Student: The site on this bacterial SprT-like domain-containing protein poses a mixed chemical problem: a β-strand offering backbone hydrogen bonds, exposed aromatic rings, and charges of both signs around them. How does a 69-residue minibinder satisfy all of these?

Target: MPLLAFTEKDVATVSDALEIAEDVTANFFKFSTAQWKRHRYEVRTHGFLDGNETFEDVFAFIGKGFIARRDTGIKACLNEYYLICLQDHRILSAAQRDQKVTLLPLLLYIFTHELIHIVRFCSFLHRFEAYPWEREREERLVHELTYRALGGVSLPSLNYILDSYTGHRMCEERINISIG

Starting binder: MTIYVYLYAGKKLRPVEVEVEDDEDLDEEELRELVILAMEAAIRNPGKKRQTIKLKIEKVGSGTIEEVR

In silico complex, binder last:
């Protein structure tokens, strides 16, 4: 059975969510949306790329692509570009599993979270190649920033989604650590 | 040329190298397109740490890209 993929209607919702997320993120960080989108990132869906799923249970992931300058031991990133890849099947499954999770606010959360990561990479506030504990700290910070950036957005279920997906990109709801 | 790709999924970082056999001088838009295509290739085959792609980008107004694996 092939993986679930976004329909044309879903892709229209993806575009709407991205526009809102770009505006929210740009306003929060005072970035020109055209400046950073045109030269910094693209968006793809897993369904479009027809890839095999071998990633973690995440809604989306970020690819960073660059050509390394041949410097003496220091990696200088030239022509650095980012790609946000949505995992259609995981996103659609979450919306099907939980009636409180609808597609537009879920995608808004996902995109805002990923865009904040990219802003922080481009601003040198976090390195893409950071150690695991630094990445975990970064994920907590990005979640907090996402929550704050979306604080003025009035959408049903958005706060529920933010609380349910603490830790960013995970498809799973928060797990109570008291469960054995 | 070698295009380096890192895939940031959850808390994991997965490095992938994509070899490009056609490395003529490229303008900024052609280079951007090439890097994006390399990232797409890495995503299609995330278990491979190294991939080789023949990419041909025609200069002057358009690019044609062939993927060879």
């Amino acid at each position: 059975m092939p993986l679930l993929a976004f329909t044309e209607k879903d892709v229209a919702t993806v575009s709407d969510a991205l526009e809102i997320a770009e505006d929210v993120t740009a306003n929060f960080f005072k970035f020109s949306t055209a400046q950073w989108k045109r030269h910094r990132y693209e968006v793809r869906t897993h369904g479009f790329l027809d890839g095999n799923e071998t990633f973690e249970d995440v809604f989306a992931f970020i690819g960073k692509g660059f050509i390394a300058r041949r410097d003496t031991g220091i990696k200088a990133c030239l022509n650095e570009y980012y790609l946000i890849c949505l995992q259609d099947h995981r996103i659609l499954s979450a919306a099907q599993r939980d009636q409180k999770v609808t597609l537009l606010p879920l995608l808004l959360y996902i995109f805002t979270h990923e865009l904040i990561h990219i802003v922080r990479f481009c601003s040198f506030l976090h390195r893409f190649e950071a150690y695991p504990w630094e990445r975990e700290r970064e994920e907590r910070l990005v979640h907090e920033l996402t929550y704050r950036a979306l604080g003025g957005v009035s959408l049903p279920s958005l706060n529920y989604i933010l609380d349910s997906y603490t830790g960013h990109r995970m498809c799973e709801e928060r797990i109570n650590i008291s469960i054995g | 040329m070698t295009i380096y790709v890192y895939l940031y999924a959850g808390k994991k970082l997965r490095p992938v190298e994509v070899e490009v056999e056609d490395d003529e001088d490229l303008d900024e838009e052609e280079l951007r397109e090439l890097v994006i295509l390399a990232m797409e290739a890495a995503i299609r085959n995330p278990g491979k740490k190294r991939q080789t792609i023949k990419l041909k980008i025609e200069k002057v107004g358009s690019g044609t890209i062939e993927e060879v694996r």

Tutor: Every structure and binding effect here comes from computation, with none measured in a laboratory. The binder's first strand pairs with the target's, with binder Y4, Y6 and Y8 hydrogen-bonding through the backbone to target F66, K64 and I62, respectively. Its helix lies across the target's sheet. Each mutant is built on the running best and compared with it.

Student: Characterise the effect of L7T/L13V on binding.

Tutor: Very unfavourable: predicted binding suffers greatly. L7, on the binder's first strand, rests against target F55, whereas threonine only grazes target I62, G63 and F128. On the second strand, V13 keeps target F128 and R135 but loses E129. Uncovering F55 may be costly, though the replacements come together and neither can take the blame alone.

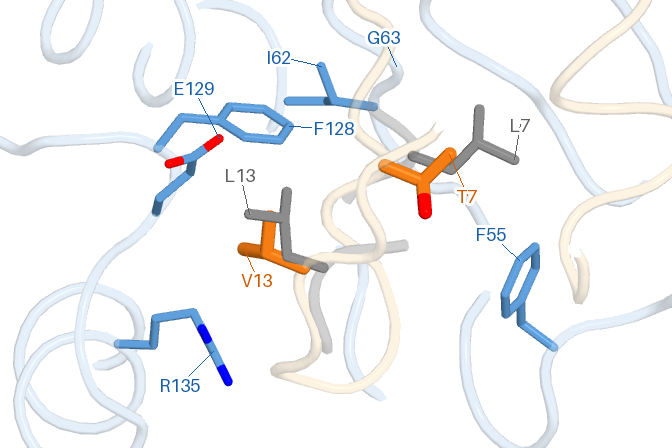
L7T and L13V near target F55, F128 and R135, with old side chains gray, new ones orange and target residues blue. Dashes in these pictures mark polar contacts in a single prediction; the description keeps to bonds found in a majority of the models.

Student: Would Y4L/R44H hurt how the binder sticks?

Tutor: No, it is predicted to have no real effect. Leucine preserves the backbone pairing at binder position 4 and still touches target F66 and A68, suggesting that a ring is optional there. In the binder's helix, H44 gives up arginine's hydrogen bond to the target L49 backbone and meets target F48 instead. The starting design stays.

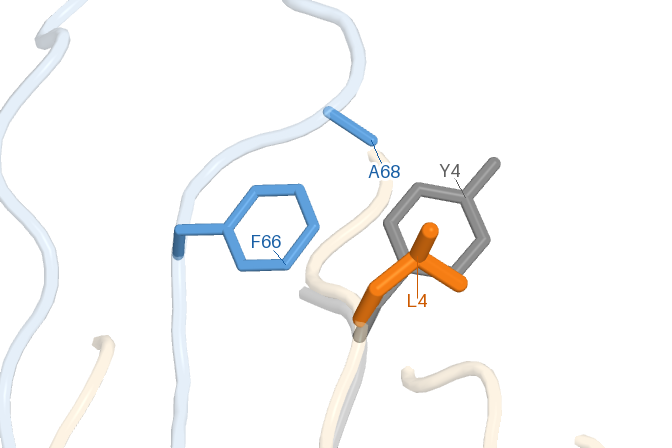
Y4L beside target F66 and A68.

Student: Does L13K/R14K bind more tightly or more loosely than the running best?

Tutor: More loosely, in the prediction. On the binder's second strand, L13 touches target F128, E129 and R135, while R14 lies against target F55. Neither lysine holds a steady contact. Even the swap that conserves charge loses its partner, perhaps because lysine lacks arginine's flat guanidinium group, which suits an aromatic face.

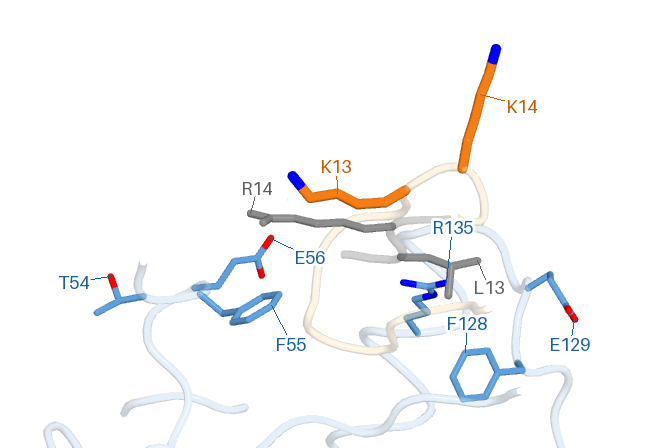
L13K and R14K near target F55, F128, E129 and R135.

Student: What's the verdict on I3Q/A9T?

Tutor: Unfavourable, with much weaker predicted binding. Both positions are on the binder's first strand, where I3 touches target I67 and A9 touches target F55. The mutant has no reliable modelled placement, so its contacts cannot explain the loss. Adding polarity at these nonpolar spots is a possible cause.

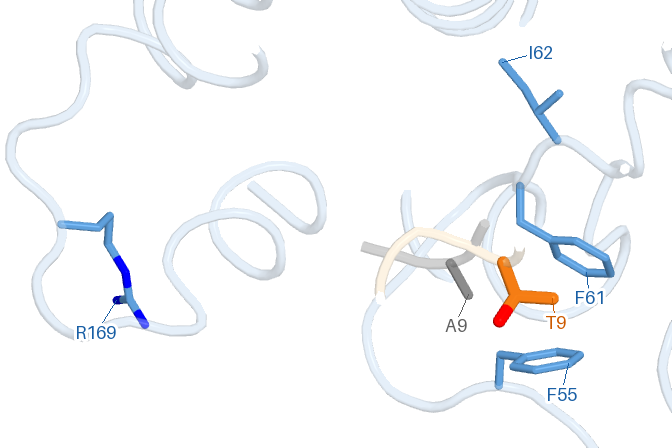
A9T with target F55, F61 and I62.

Student: By your best estimate, does Y4F/R32I strengthen, weaken or preserve binding?

Tutor: It weakens it, by this estimate. Binder F4 retains tyrosine's contacts with target F66 and A68. In the helix, I32 still touches target Y81 but cannot make arginine's salt bridge to target E42. That missing polar partnership is the likelier cause, although it isn't isolated.

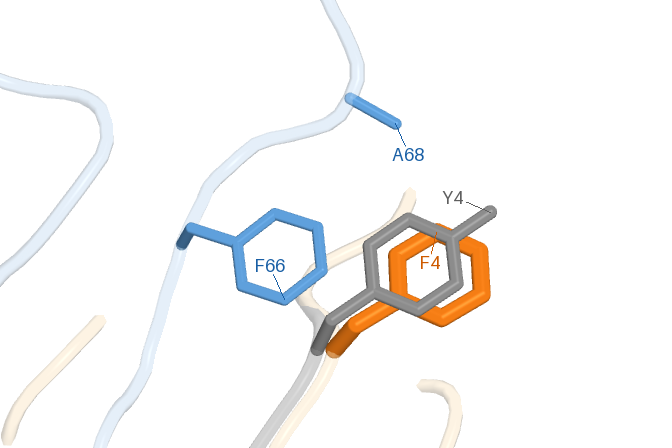
Y4F beside target F66 and A68.

Student: How would you characterise L13V/R69D?

Tutor: Favourable: predicted binding improves, and this becomes the running best. Binder V13 keeps target R135 while letting go of F128 and E129. Position 69, the binder's last residue, has no steady target contact as either arginine or aspartate, so the contacts don't explain the gain. Since valine is acceptable here, L7T looks more responsible for the earlier L7T/L13V loss.

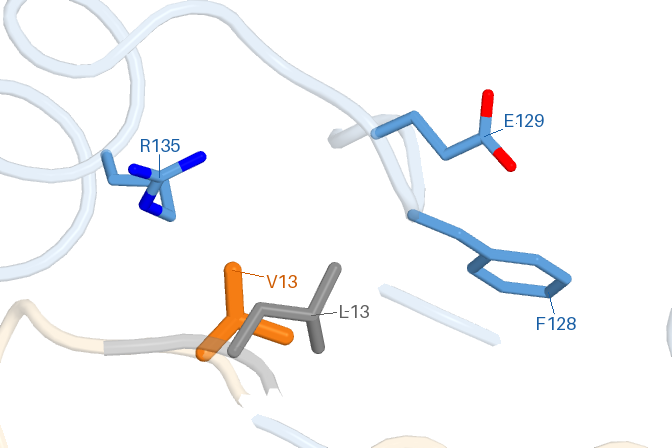
L13V near target F128, E129 and R135.

Student: Would V35H/I36Q hurt?

Tutor: Yes, it is predicted to hurt badly. V35, in the binder's helix, nestles against target G65, I67 and Y81, and I36 touches target E42. Histidine keeps Y81 and hydrogen-bonds to the G65 backbone but loses I67, while glutamine only brushes target E42 and R44. The binder also shifts, suggesting that these polar side chains fit the sheet poorly.

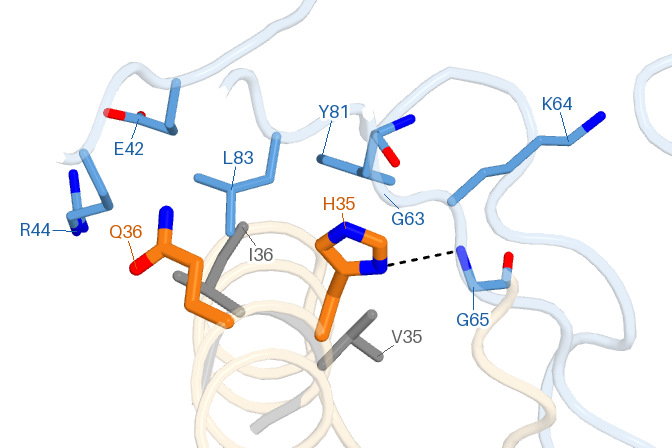
V35H and I36Q near target E42, R44, G65 and Y81.

Student: Is Y6D/V35E tighter or looser than the running best?

Tutor: Looser, as modelled. Binder D6 keeps the backbone pairing and touches target F66, but loses tyrosine's contact with target F128 and its hydrogen bond to E129. Binder E35 trades target I67 and Y81 for L78, and the salt bridge from binder R32 to target E42 disappears. Placing carboxylates against nonpolar surfaces probably costs too much in lost hydration.

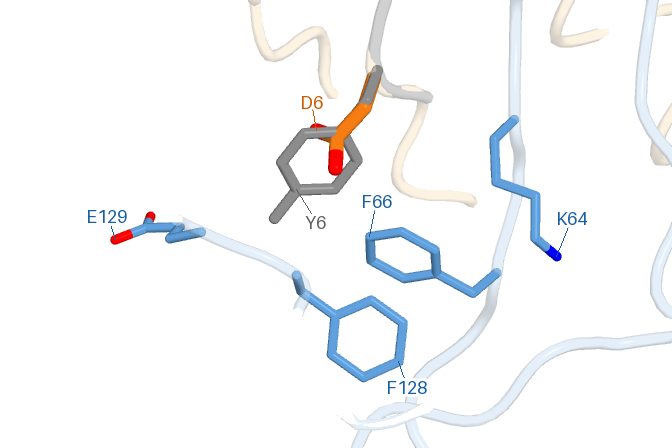
Y6D with target K64, F66, F128 and E129.

Student: And the verdict on K11D/I43A?

Tutor: Favourable, with stronger predicted binding, so both replacements join the running best. In the binder's loop, D11 retains the backbone hydrogen bond to target R135 and now lies against R135 and E136. Its charge may suit the arginine, despite the like charge of E136. In the helix, A43 keeps target F61 but loses L49 and C85, while binder L7 gains F61 and binder R44 gains target G51. A smaller side chain may let its neighbours settle closer, but the credit cannot be divided.

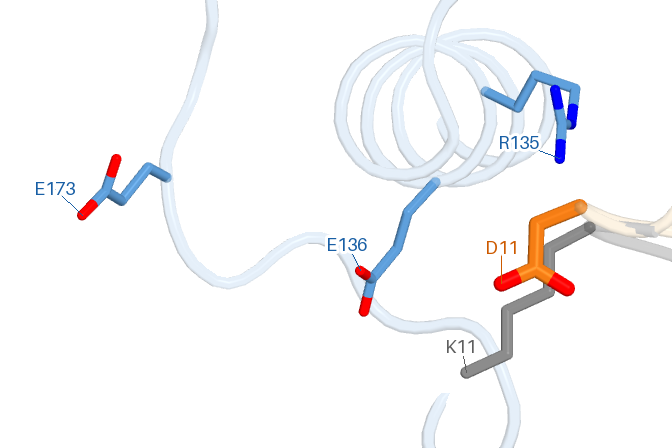
K11D near target R135 and E136.

Student: Does Y8P/G61E strengthen, weaken or preserve binding?

Tutor: The estimate is that it weakens it. Binder Y8 pairs with the target I62 backbone and touches target F121 and F128. Proline, which has no amide hydrogen to donate, loses all of these and touches target F61 as the binder shifts. Binder loop position 61 makes no steady contact before or after, so disrupted strand pairing is the more plausible explanation.

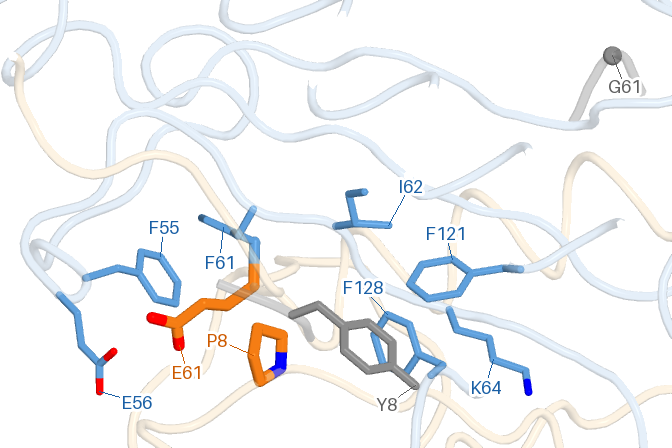
Y8P and G61E, with target F61, I62, F121 and F128.

Student: Characterise the effect of Y6E/E40L.

Tutor: Unfavourable: computed binding suffers. Binder E6 still pairs with the target K64 backbone but no longer covers target F66 and F128. In the helix, binder E40 forms a salt bridge with target R44 and touches target L49, whereas leucine meets only target L83. Either loss could matter.

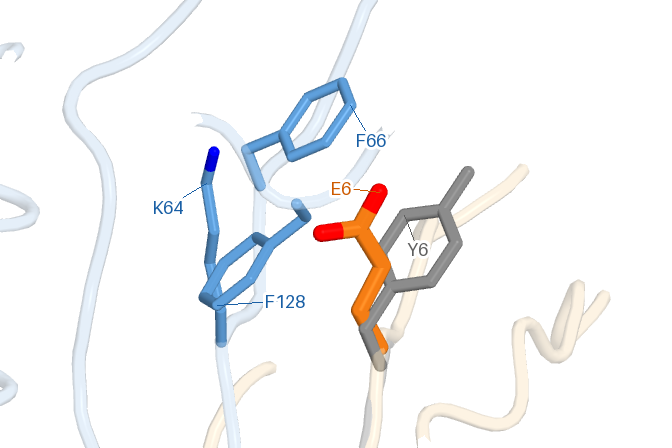
Y6E with target K64, F66 and F128.

Student: Would E40L/A43I hurt?

Tutor: Yes, the prediction says so. Binder L40 touches target R44, F48 and L83, and the restored I43 reaches target C85 as well as F61. However, the salt bridge to target R44 is gone, as is the one from binder R14 to target E56. The added nonpolar contact apparently doesn't compensate.

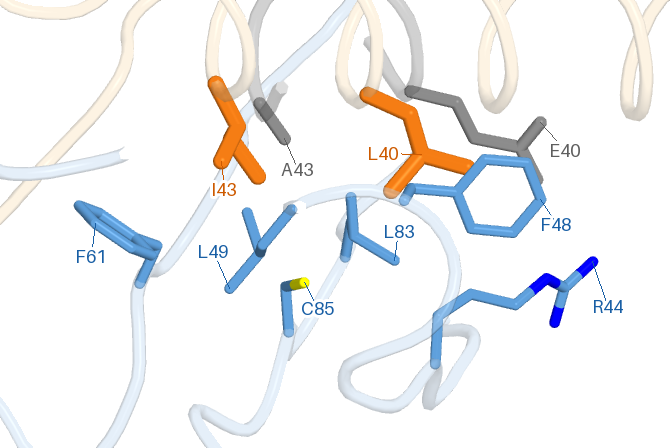
E40L and A43I near target R44, F48, F61, L83 and C85.

Student: Does Y6L/Y8F hold more tightly or more loosely?

Tutor: Neither; it is expected to bind about as well, and the running best stays. Both binder residues keep their backbone pairing. L6 still covers target F66 and F128, while F8 keeps target F121 and F128 and adds H117 and R135. This suggests that nonpolar surface matters more here than the tyrosine hydroxyls.

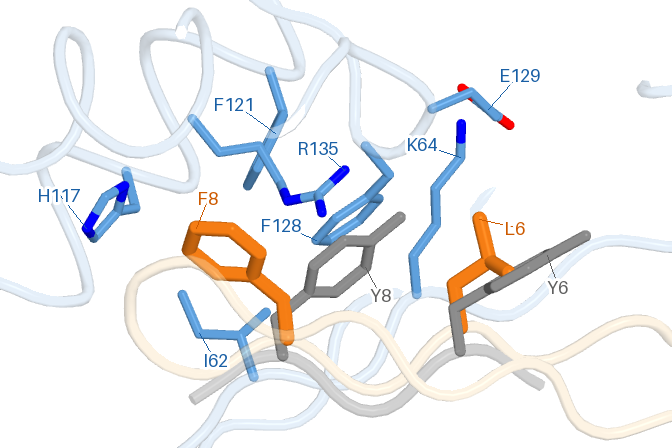
Y6L and Y8F near target H117, F121, F128 and R135.

Student: What's the verdict on I3F/R44N?

Tutor: Unfavourable, with a large drop in predicted binding. In the running best, binder I3 only skims target F66 and I67, while binder R44 engages the target's L49, G51 and N52. The mutant cannot be placed with confidence, leaving the cause unresolved. Histidine was tolerated at position 44 in an earlier background, so arginine need not be essential.

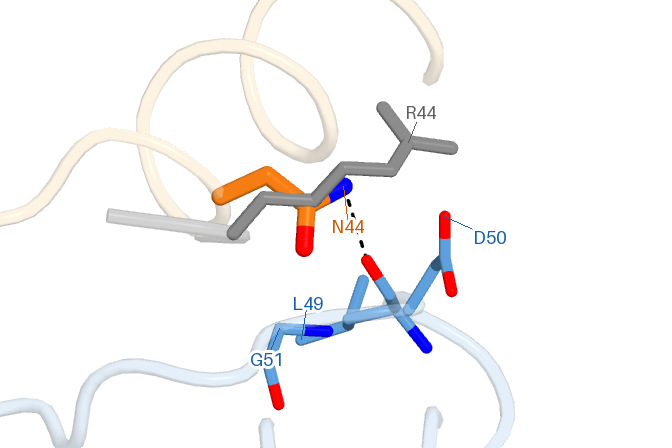
R44N near target L49, D50 and G51.

Student: Your best estimate for D11E/E40I?

Tutor: It weakens binding greatly, by this estimate. Binder E11 keeps the backbone hydrogen bond to target R135 but no longer nestles against that residue, and it remains near the like charge of target E136. Binder I40 touches target F48 and forfeits the salt bridge with target R44. Every mutant that removes this glutamate fares worse, though each carries another replacement too.

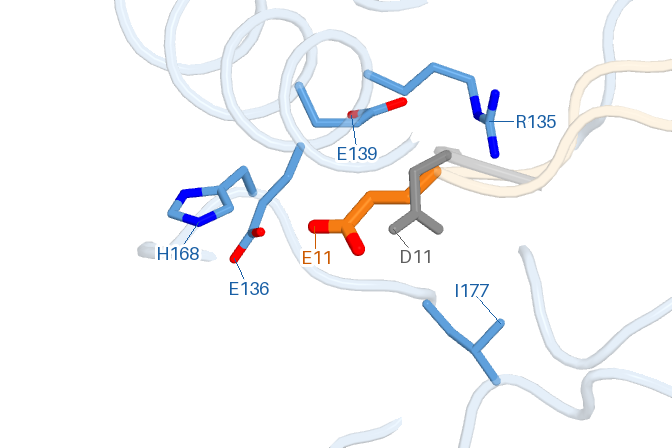
D11E near target R135, E136 and E139.

Student: How does M39F/A43R affect binding?

Tutor: Very unfavourably: modelled binding falls sharply. From the binder's helix, flexible M39 spreads across target G63, K64, G65, Y81, Y82 and L83, and the rigid phenylalanine loses Y81 and Y82. Binder R43 touches target L49 and F61, while binder L7 loses F61 and binder V35 loses target G65. Extra bulk may be crowding this close-fitting face.

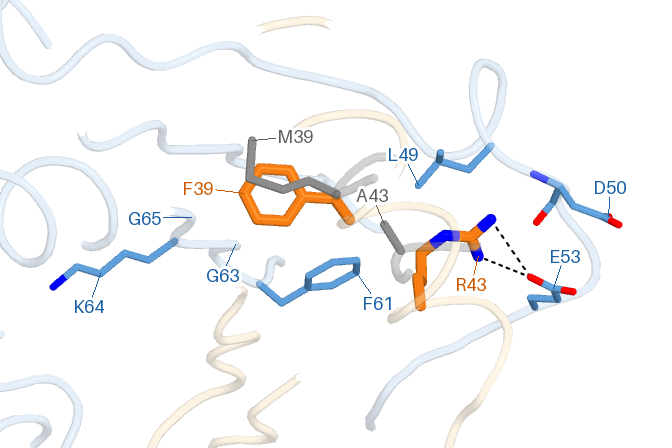
M39F and A43R near target L49, F61, G63, K64 and G65.

Student: Would R14I/R32Y hurt?

Tutor: No, the prediction shows no real change, so neither replacement is kept. Binder I14 stays against target F55 without arginine's salt bridge to target E56. Binder Y32 keeps target Y81 and replaces the salt bridge to target E42 with a hydrogen bond. Set beside the isoleucine mutant, this suggests that E42 wants a polar partner, which need not be charged.

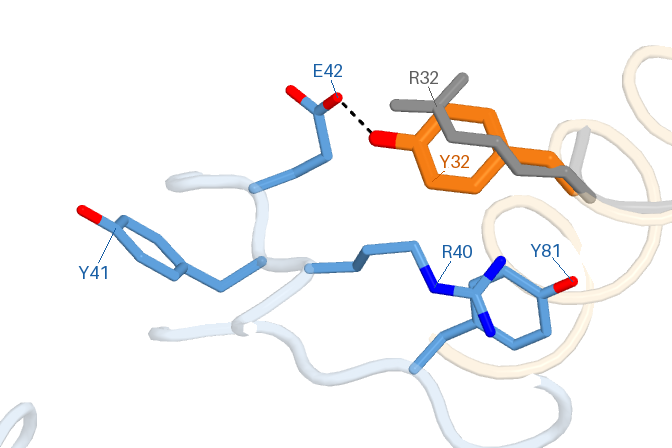
R32Y near target R40, E42 and Y81.

Student: Which design is best overall, and what does this target want?

Tutor: The one carrying K11D/L13V/I43A/R69D. It has a confidently modelled interface and is predicted to bind far better than the start.

Final binder: MTIYVYLYAGDKVRPVEVEVEDDEDLDEEELRELVILAMEAAARNPGKKRQTIKLKIEKVGSGTIEEVD

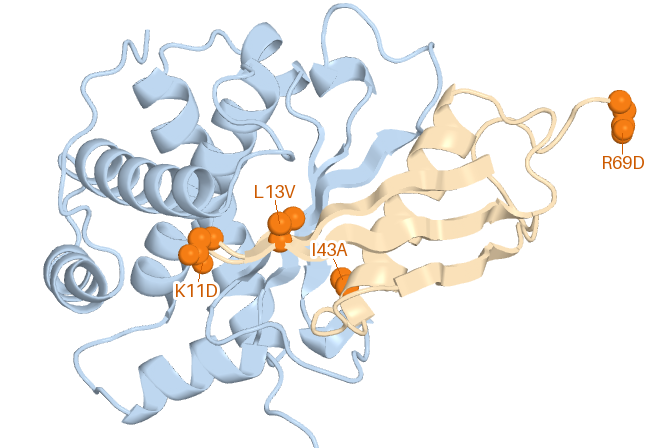
The final complex, with the target pale blue, the binder pale orange and side chains that differ from the start as orange spheres.

Tutor: Because the replacements come in pairs, the preferences at single positions are inferences. The predictions favour unbroken strand pairing at binder positions 4, 6 and 8, with aromatic or other nonpolar side chains covering target F66, F121 and F128. They also favour keeping binder L7 and A9 near target F61 and F55, with D11 and V13 beside target R135.

On the binder's helix, they favour compact, nonpolar V35, flexible M39 and small A43 against the target's sheet. Around these, they favour glutamate at 40 to pair with target R44, and arginine or tyrosine at 32 to bond with target E42.

On the same predictions, avoid proline in the pairing strand, acids at 6, polar residues at 7 or 35, lysines at 13 and 14 together, added bulk at 39 and 43, and nonpolar replacements for binder E40.